# A nanobody against the phage regulator AlpA, swap by swap

The starting design was a 123-residue nanobody set against AlpA, a phage transcriptional regulator from Desulfovibrio. All structures here were modelled rather than measured, so every effect on binding is a prediction.

Target sequence, possibly a single domain: MTTHEIMAIPPAIPLEGFVRTKQVLQMFPIGRTTLWRKIRAGKFPKPRKLGPKTSVWDVAELRALKDSIMREDGNEQF

Starting nanobody: QVQLQESGGGLVQAGSSLRLACAATGSDDLITRMGWYRQAPGKQRGMVAIISLFRSPRYADSVKGRFTISRDNAKNTVYLQMNSLKPEDTATYYCHAKRLIYYSGSPKFEDYWGQGTQVTVSS

Predicted structure:
Amino acid sequence: MTTHEIMAIPPAIPLEGFVRTKQVLQMFPIGRTTLWRKIRAGKFPKPRKLGPKTSVWDVAELRALKDSIMREDGNEQF
Amino acid sequence: QVQLQESGGGLVQAGSSLRLACAATGSDDLITRMGWYRQAPGKQRGMVAIISLFRSPRYADSVKGRFTISRDNAKNTVYLQMNSLKPEDTATYYCHAKRLIYYSGSPKFEDYWGQGTQVTVSS
Repeated sequence: MTTHEIMAIPPAIPLEGFVRTKQVLQMFPIGRTTLWRKIRAGKFPKPRKLGPKTSVWDVAELRALKDSIMREDGNEQF
Repeated sequence: QVQLQESGGGLVQAGSSLRLACAATGSDDLITRMGWYRQAPGKQRGMVAIISLFRSPRYADSVKGRFTISRDNAKNTVYLQMNSLKPEDTATYYCHAKRLIYYSGSPKFEDYWGQGTQVTVSS
């Protein structure tokens, strides 16, 4: 059908730069409350705060972490 | 101190269902994989089901369609719903968790195991 030929919309996660909480949760599906608990406990990368309601993360740091987790998960045999 | 606490095992008749639970306590580390392994007497410990942060759940062929793994991220708890149980499912079931204990520089991961819960399926 002709309408399905429309180009797929690219993912919202950029290759470089900064992302906000919503994009972090798209990359790491752990829930918002869990994310902040882990950050407070020093168990997840801390954001840069640009204001009282604006937290941003370097996407390269988050991507490197995700890649490490996936590599470790992929190294195990069944 | 990190602990994995299994529950839900027991003795049931063939065709019955059981639900195992495993709660991870004592650490705020990111858990990147949780799962269930089982060991029957005289056999090697084998994977039953795993659930990973970034991959679809995986199952041993012998349990596909009968067992379902799920995770409650808010409670760091994994569940194994075991339906249509057979005598060959009889084993000690072990909870497993892989944790990211250090994420800067060279990330470090550790494996943690529960003490096991017995599941016995009589014919």

Numbering runs sequentially along each chain, without an antibody scheme. In CDR1, the binder's Asp28 and Asp29 formed salt bridges with the target's Arg37 and Lys43. Binder Arg33, Arg55 and Lys98 faced an acidic stretch comprising target Glu72, Asp73 and Glu76. Phe54 in CDR2 lay against target Phe28, Pro29, Lys66, Ile69 and Met70, while Phe109 in CDR3 covered target Ser68, Ile69 and Glu72. This design was the first lead, and all swaps were made in the binder.

## 1. Thr32→Asn and Tyr103→Lys

This variant underperformed the starting design in silico. Asn32 touched target Ile69 as threonine had, and position 103 in CDR3 had no stable contact either way, so the contacts leave the decline unexplained.

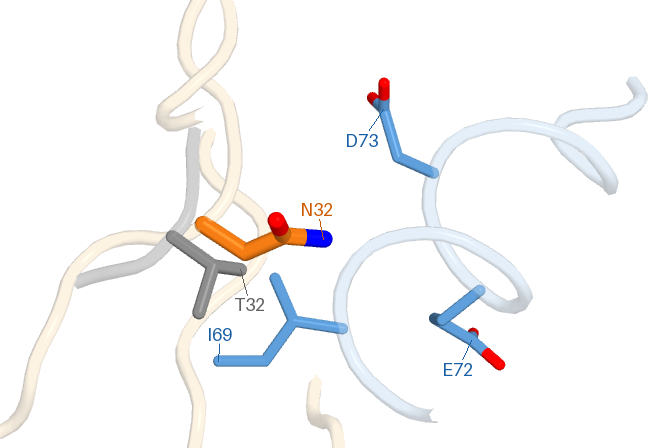
Thr32→Asn beside target Ile69, Glu72 and Asp73, with the old side chain gray, the new one orange and the target blue. The close-ups each come from a single predicted structure, whose polar contacts are dashed; the text counts only contacts that most of the models share.

## 2. Arg33→Tyr

Computed binding went down. Tyrosine still leaned against target Glu76 but could not reproduce arginine's salt bridges to that residue and target Asp73. Losing a positive charge beside these carboxylates was the likely cost.

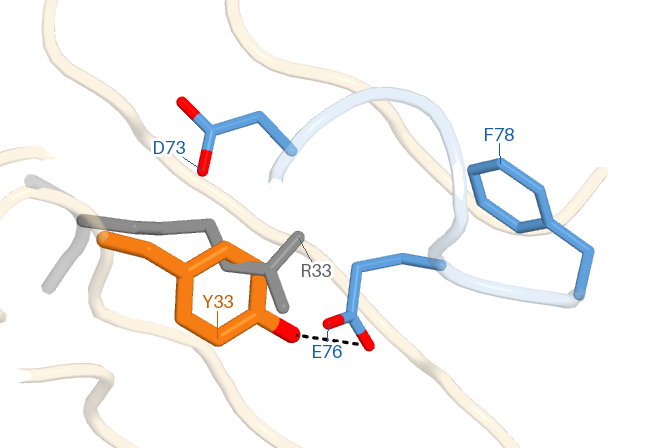
Arg33→Tyr with target Asp73, Glu76 and Phe78.

## 3. Asp28→Tyr and Ile50→Met

The modelled interface deteriorated. Asp28 had paired with target Arg37, made a backbone hydrogen bond with Lys38 and touched Ala41; tyrosine kept none of this. Met50 in CDR2 newly reached target Glu76. The lost CDR1 anchor may have outweighed that gain, though the swaps were not separated.

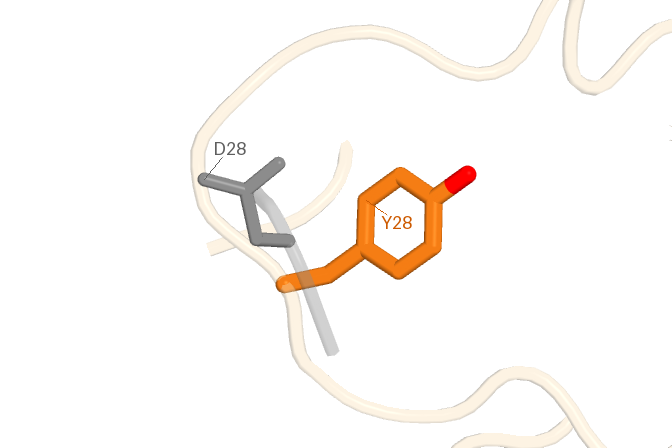
Asp28→Tyr, with the old binder laid onto the new pose and no target residue near enough to draw.

## 4. Asp29→Asn and Tyr103→Ser

Computed binding was essentially unchanged, and the current lead stayed. Asn29 gave up the salt bridge to target Lys43 but remained against it and gained a backbone hydrogen bond with target Lys38. Position 103 stayed unengaged. The charge at 29 therefore looked dispensable.

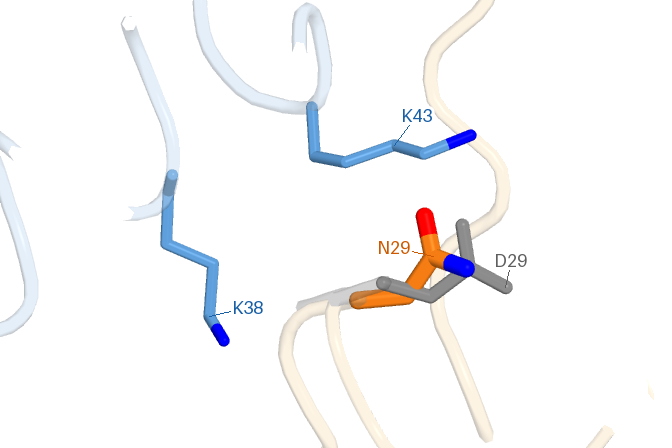
Asp29→Asn near target Lys38 and Lys43.

## 5. Asp29→Tyr and Leu53→Phe

The pair underperformed the current lead in silico. Tyr29 made a backbone hydrogen bond with target Lys38 but left Lys43, which now sat near the binder's like-charged Arg99. In CDR2, Phe53 added target Ile30 to leucine's contact with Pro29. Either larger side chain could have been responsible.

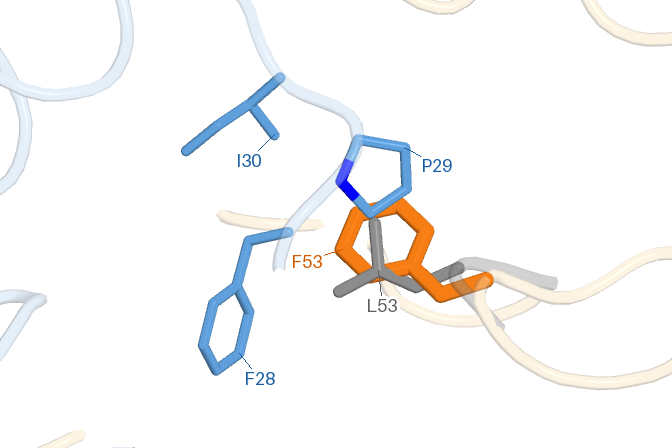
Leu53→Phe beside target Phe28, Pro29 and Ile30.

## 6. Phe54→Gln

The modelled interface held about level, and the swap was not kept. Glutamine lost target Phe28 and Pro29, retained Lys66, Ile69 and Met70, and hydrogen-bonded to the target's Met27 backbone. That polar bond may have offset the missing ring.

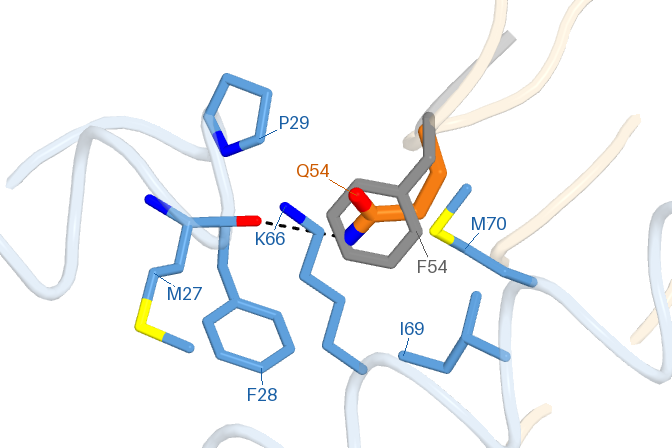
Phe54→Gln among target Met27, Phe28, Pro29, Lys66, Ile69 and Met70.

## 7. Asp28→Trp and Arg55→His

Computed binding fell sharply. Trp28 kept the backbone hydrogen bond with target Lys38 but lost Arg37 and Ala41. His55 traded arginine's salt bridge with target Asp73 for a hydrogen bond and no longer bonded to the Met70 backbone. Removing charge pairs in both loops probably compounded the damage.

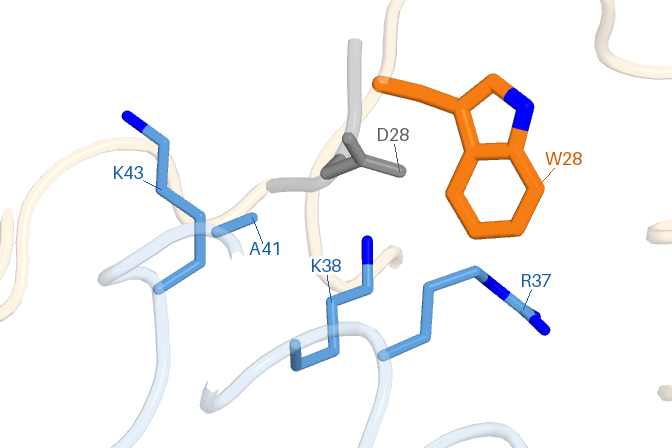
Asp28→Trp near target Arg37, Lys38, Ala41 and Lys43.

## 8. Thr32→Pro

This variant outperformed the starting design in silico and became the current lead. Proline met target Ile69 just as threonine had, and binder Phe54 slipped off target Pro29, so contacts do not account for the gain. Proline restricts the backbone and may have steadied CDR1.

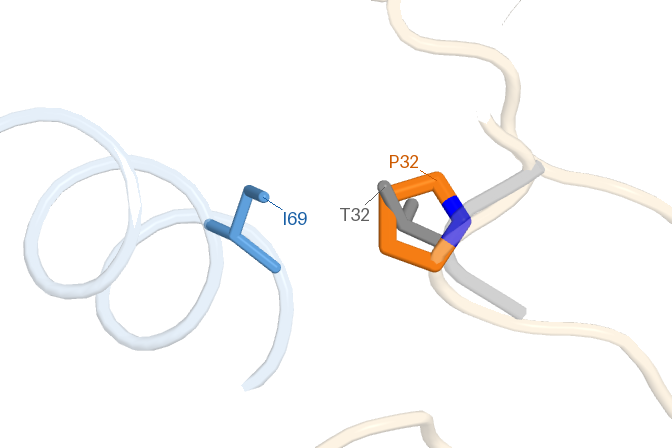
Thr32→Pro against target Ile69.

## 9. Leu100→Phe and Asp111→Arg

The modelled interface deteriorated badly. Both CDR3 swaps looked favorable locally: Phe100 settled against target Leu65, which leucine had only grazed, and Arg111 replaced a repulsion near target Glu76 with salt bridges to Asp73 and Glu76. However, the binder shifted and its Asp28 lost its contacts, which may have cost more.

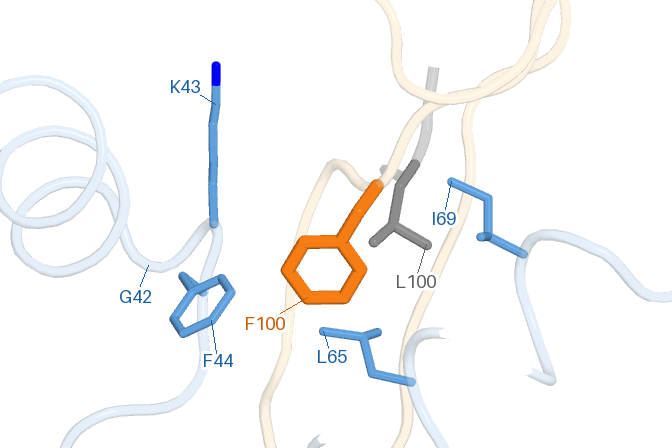
Leu100→Phe with target Gly42, Lys43, Phe44, Leu65 and Ile69.

## 10. Asp28→Tyr and Arg33→His

In silico, this variant underperformed by a wide margin. Tyr28 touched target Arg37 without aspartate's salt bridge. His33 hydrogen-bonded to target Asp73 and the Ile69 backbone but lost the ionic pairing with Asp73 and Glu76. Largely neutral rings seemed poor substitutes for these charges.

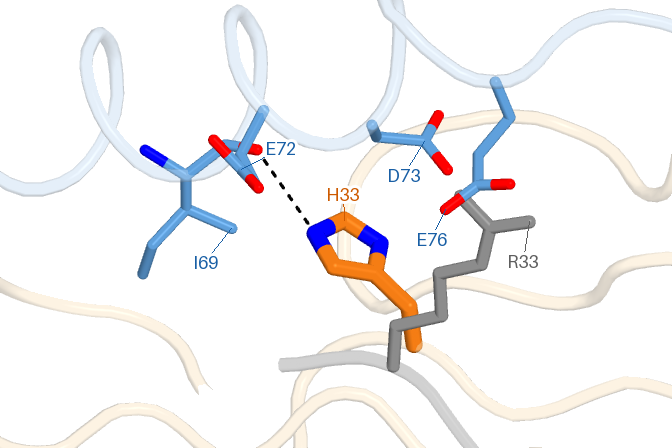
Arg33→His beside target Ile69, Glu72, Asp73 and Glu76.

## 11. Arg33→Lys and Phe109→Leu

Computed binding dropped steeply. Lys33 preserved the salt bridges to target Asp73 and Glu76, while Leu109 kept target Ile69, gained Ser68 and lost Glu72. Binder Ser52 and Arg55 also lost hydrogen bonds to target Asp73 and Met70. Arginine's broader bonding head, phenylalanine's flat face, or both may have mattered.

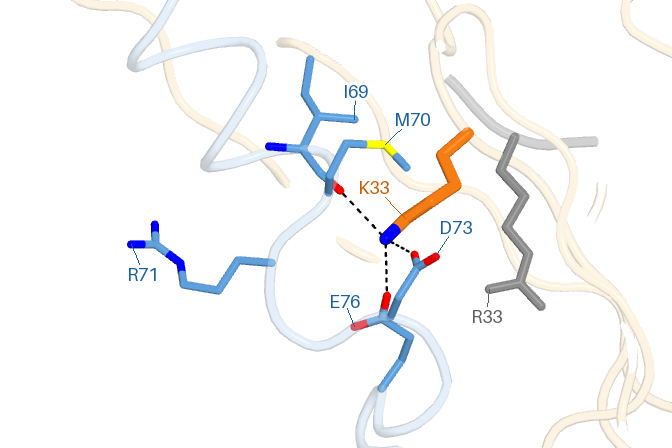
Arg33→Lys with target Ile69, Met70, Arg71, Asp73 and Glu76.

## 12. Phe54→Trp

The modelled interface became much worse. Tryptophan kept phenylalanine's target partners and added a hydrogen bond to the Met27 backbone, yet binder Asp28 and Asp29 lost their backbone hydrogen bonds with target Lys38. Since the slimmer glutamine had been tolerated, excess bulk disturbing CDR1 is a plausible cause.

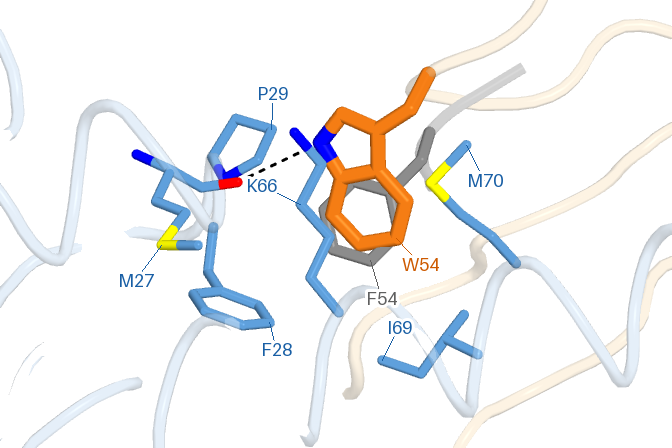
Phe54→Trp among target Met27, Phe28, Pro29, Lys66, Ile69 and Met70.

## 13. Leu30→Lys and Tyr103→Phe

This variant heavily underperformed the current lead in silico. Leu30 in CDR1 had rested on target Ile30 and Lys38, whereas lysine merely brushed Pro29. Tyr103 had by now engaged target Lys43, Phe44 and Pro45; phenylalanine left Lys43 and reached Gly42, Glu61 and Leu65 as the pose shifted. A positive charge probably suited the partly greasy, partly basic site at 30 poorly.

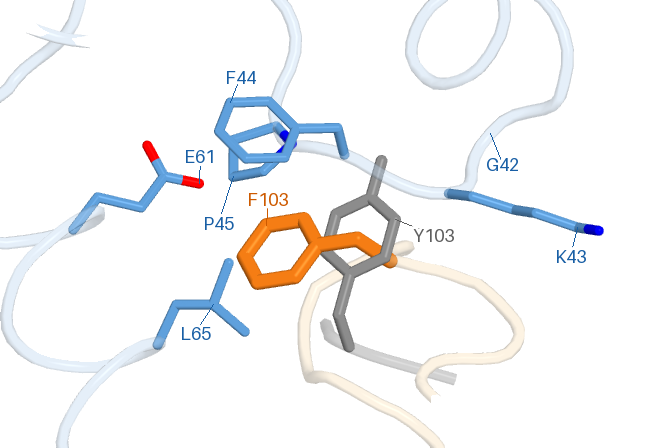
Tyr103→Phe with target Gly42, Lys43, Phe44, Pro45, Glu61 and Leu65.

## 14. Lys98→Arg and Arg99→Ala

Computed binding went up, and both CDR3 swaps joined Pro32 in the current lead. Arg98 exchanged lysine's salt bridges to target Glu72 and Glu76 for hydrogen bonds to the backbone of Glu72, Asn75 and Gln77. Position 99 had no lasting contact before or after. Arginine's ability to bridge backbone carbonyls may have helped, as might removing a charge that had earlier strayed near target Lys43.

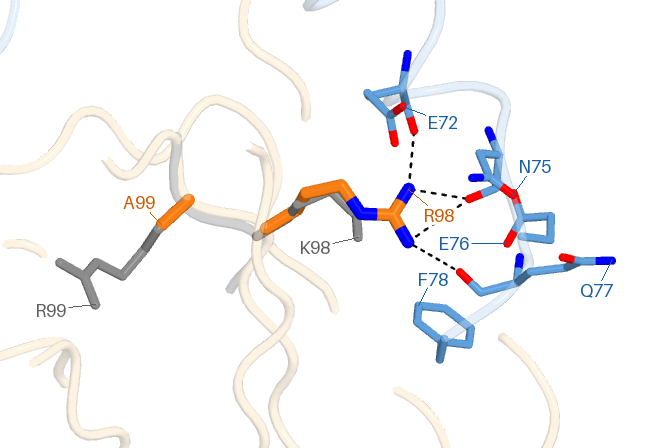
Lys98→Arg and Arg99→Ala with target Glu72, Asn75, Glu76, Gln77 and Phe78.

## 15. Ser104→Gly and Pro107→Ile

The modelled interface improved, making this variant the current lead. Neither original CDR3 residue had held the target, but Ile107 now lay against target Leu65. Binder Tyr102 also reached target Phe44, and framework Tyr37 hydrogen-bonded to target Glu76. Gly104 made no contact, though its flexibility may have helped the loop present the hydrophobic isoleucine.

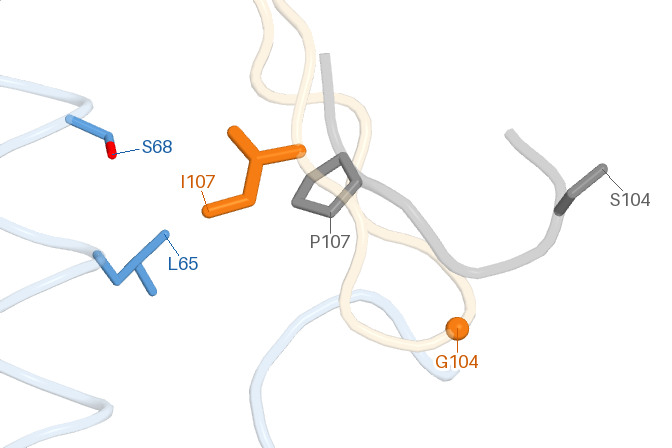
Ser104→Gly and Pro107→Ile with target Leu65 and Ser68.

## 16. Leu30→Met and Phe109→Val

A large fall in computed binding followed. Met30 made a backbone hydrogen bond with target Lys38 but lost leucine's snug fit against it and Ile30. Val109 retained only target Ser68, leaving Ile69 and Glu72. The binder shifted and its Asp28 came loose, suggesting that one or both original side chains had helped hold the pose.

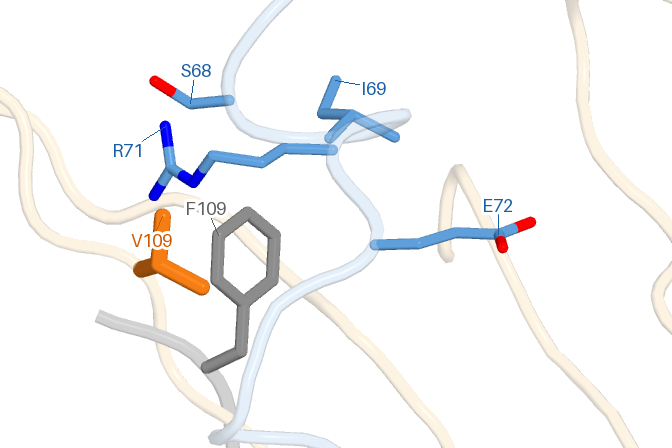
Phe109→Val beside target Ser68, Ile69, Arg71 and Glu72.

## 17. Phe54→Gly

The modelled interface deteriorated severely. Glycine abandoned target Phe28, Lys66 and Ile69 and scarcely reached Met70. Taken with glutamine and tryptophan, this suggested a site that needed filling but had limited room.

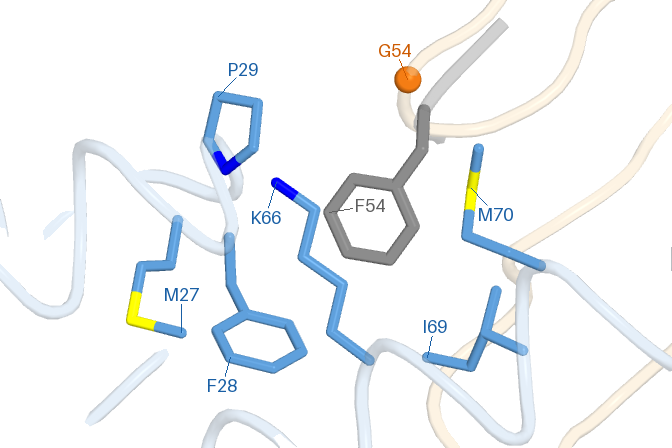
Phe54→Gly amid target Met27, Phe28, Pro29, Lys66, Ile69 and Met70.

## 18. Asp28→Ser and Phe109→Asp

This variant fell far below the current lead in silico. It could not be placed reliably, so its contacts are unknown. Serine removed the charge that had paired with target Arg37, and aspartate put a carboxylate where a ring had covered target Ile69 and Glu72. Either could have unsettled the complex.

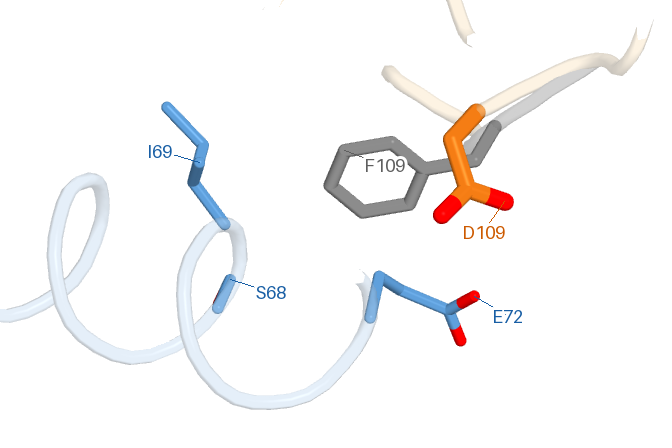
Phe109→Asp, with the variant laid onto the earlier pose near target Ser68, Ile69 and Glu72.

## What the target wants from a binder

Variant 15 was the best overall, carrying Thr32→Pro, Lys98→Arg, Arg99→Ala, Ser104→Gly and Pro107→Ile. It far outperformed the start in silico, with a confidently predicted interface.

Final nanobody: QVQLQESGGGLVQAGSSLRLACAATGSDDLIPRMGWYRQAPGKQRGMVAIISLFRSPRYADSVKGRFTISRDNAKNTVYLQMNSLKPEDTATYYCHARALIYYGGSIKFEDYWGQGTQVTVSS

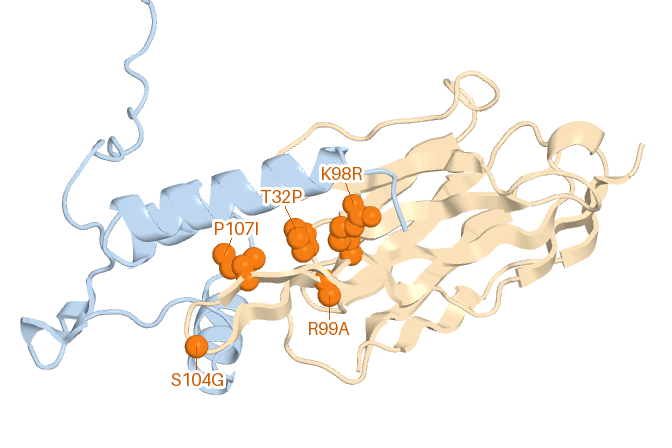
The final complex, with the target pale blue, the binder pale orange and side chains differing from the start as orange spheres.

The predictions favor complementary charges around a hydrophobic core. Binder Asp28 should face target Arg37, while arginines at 33, 55 and 98 suit the carboxylates and backbone of the target's Glu72 to Gln77 stretch. Between them, the models favor binder Pro32 and Phe109 against target Ile69, Leu30 against target Ile30 and Lys38, and Ile107 against target Leu65. Binder position 54 needs a side chain that reaches target Lys66, Ile69 and Met70, with phenylalanine and glutamine doing about equally well.

The predictions argue against glycine or tryptophan at binder position 54 and tyrosine at 33. They also disfavor replacing binder Asp28 or Leu30 and shrinking Phe109, although those changes were only tested alongside others. Above all, new local contacts were no guarantee of better computed binding when the CDR1 anchor was disturbed.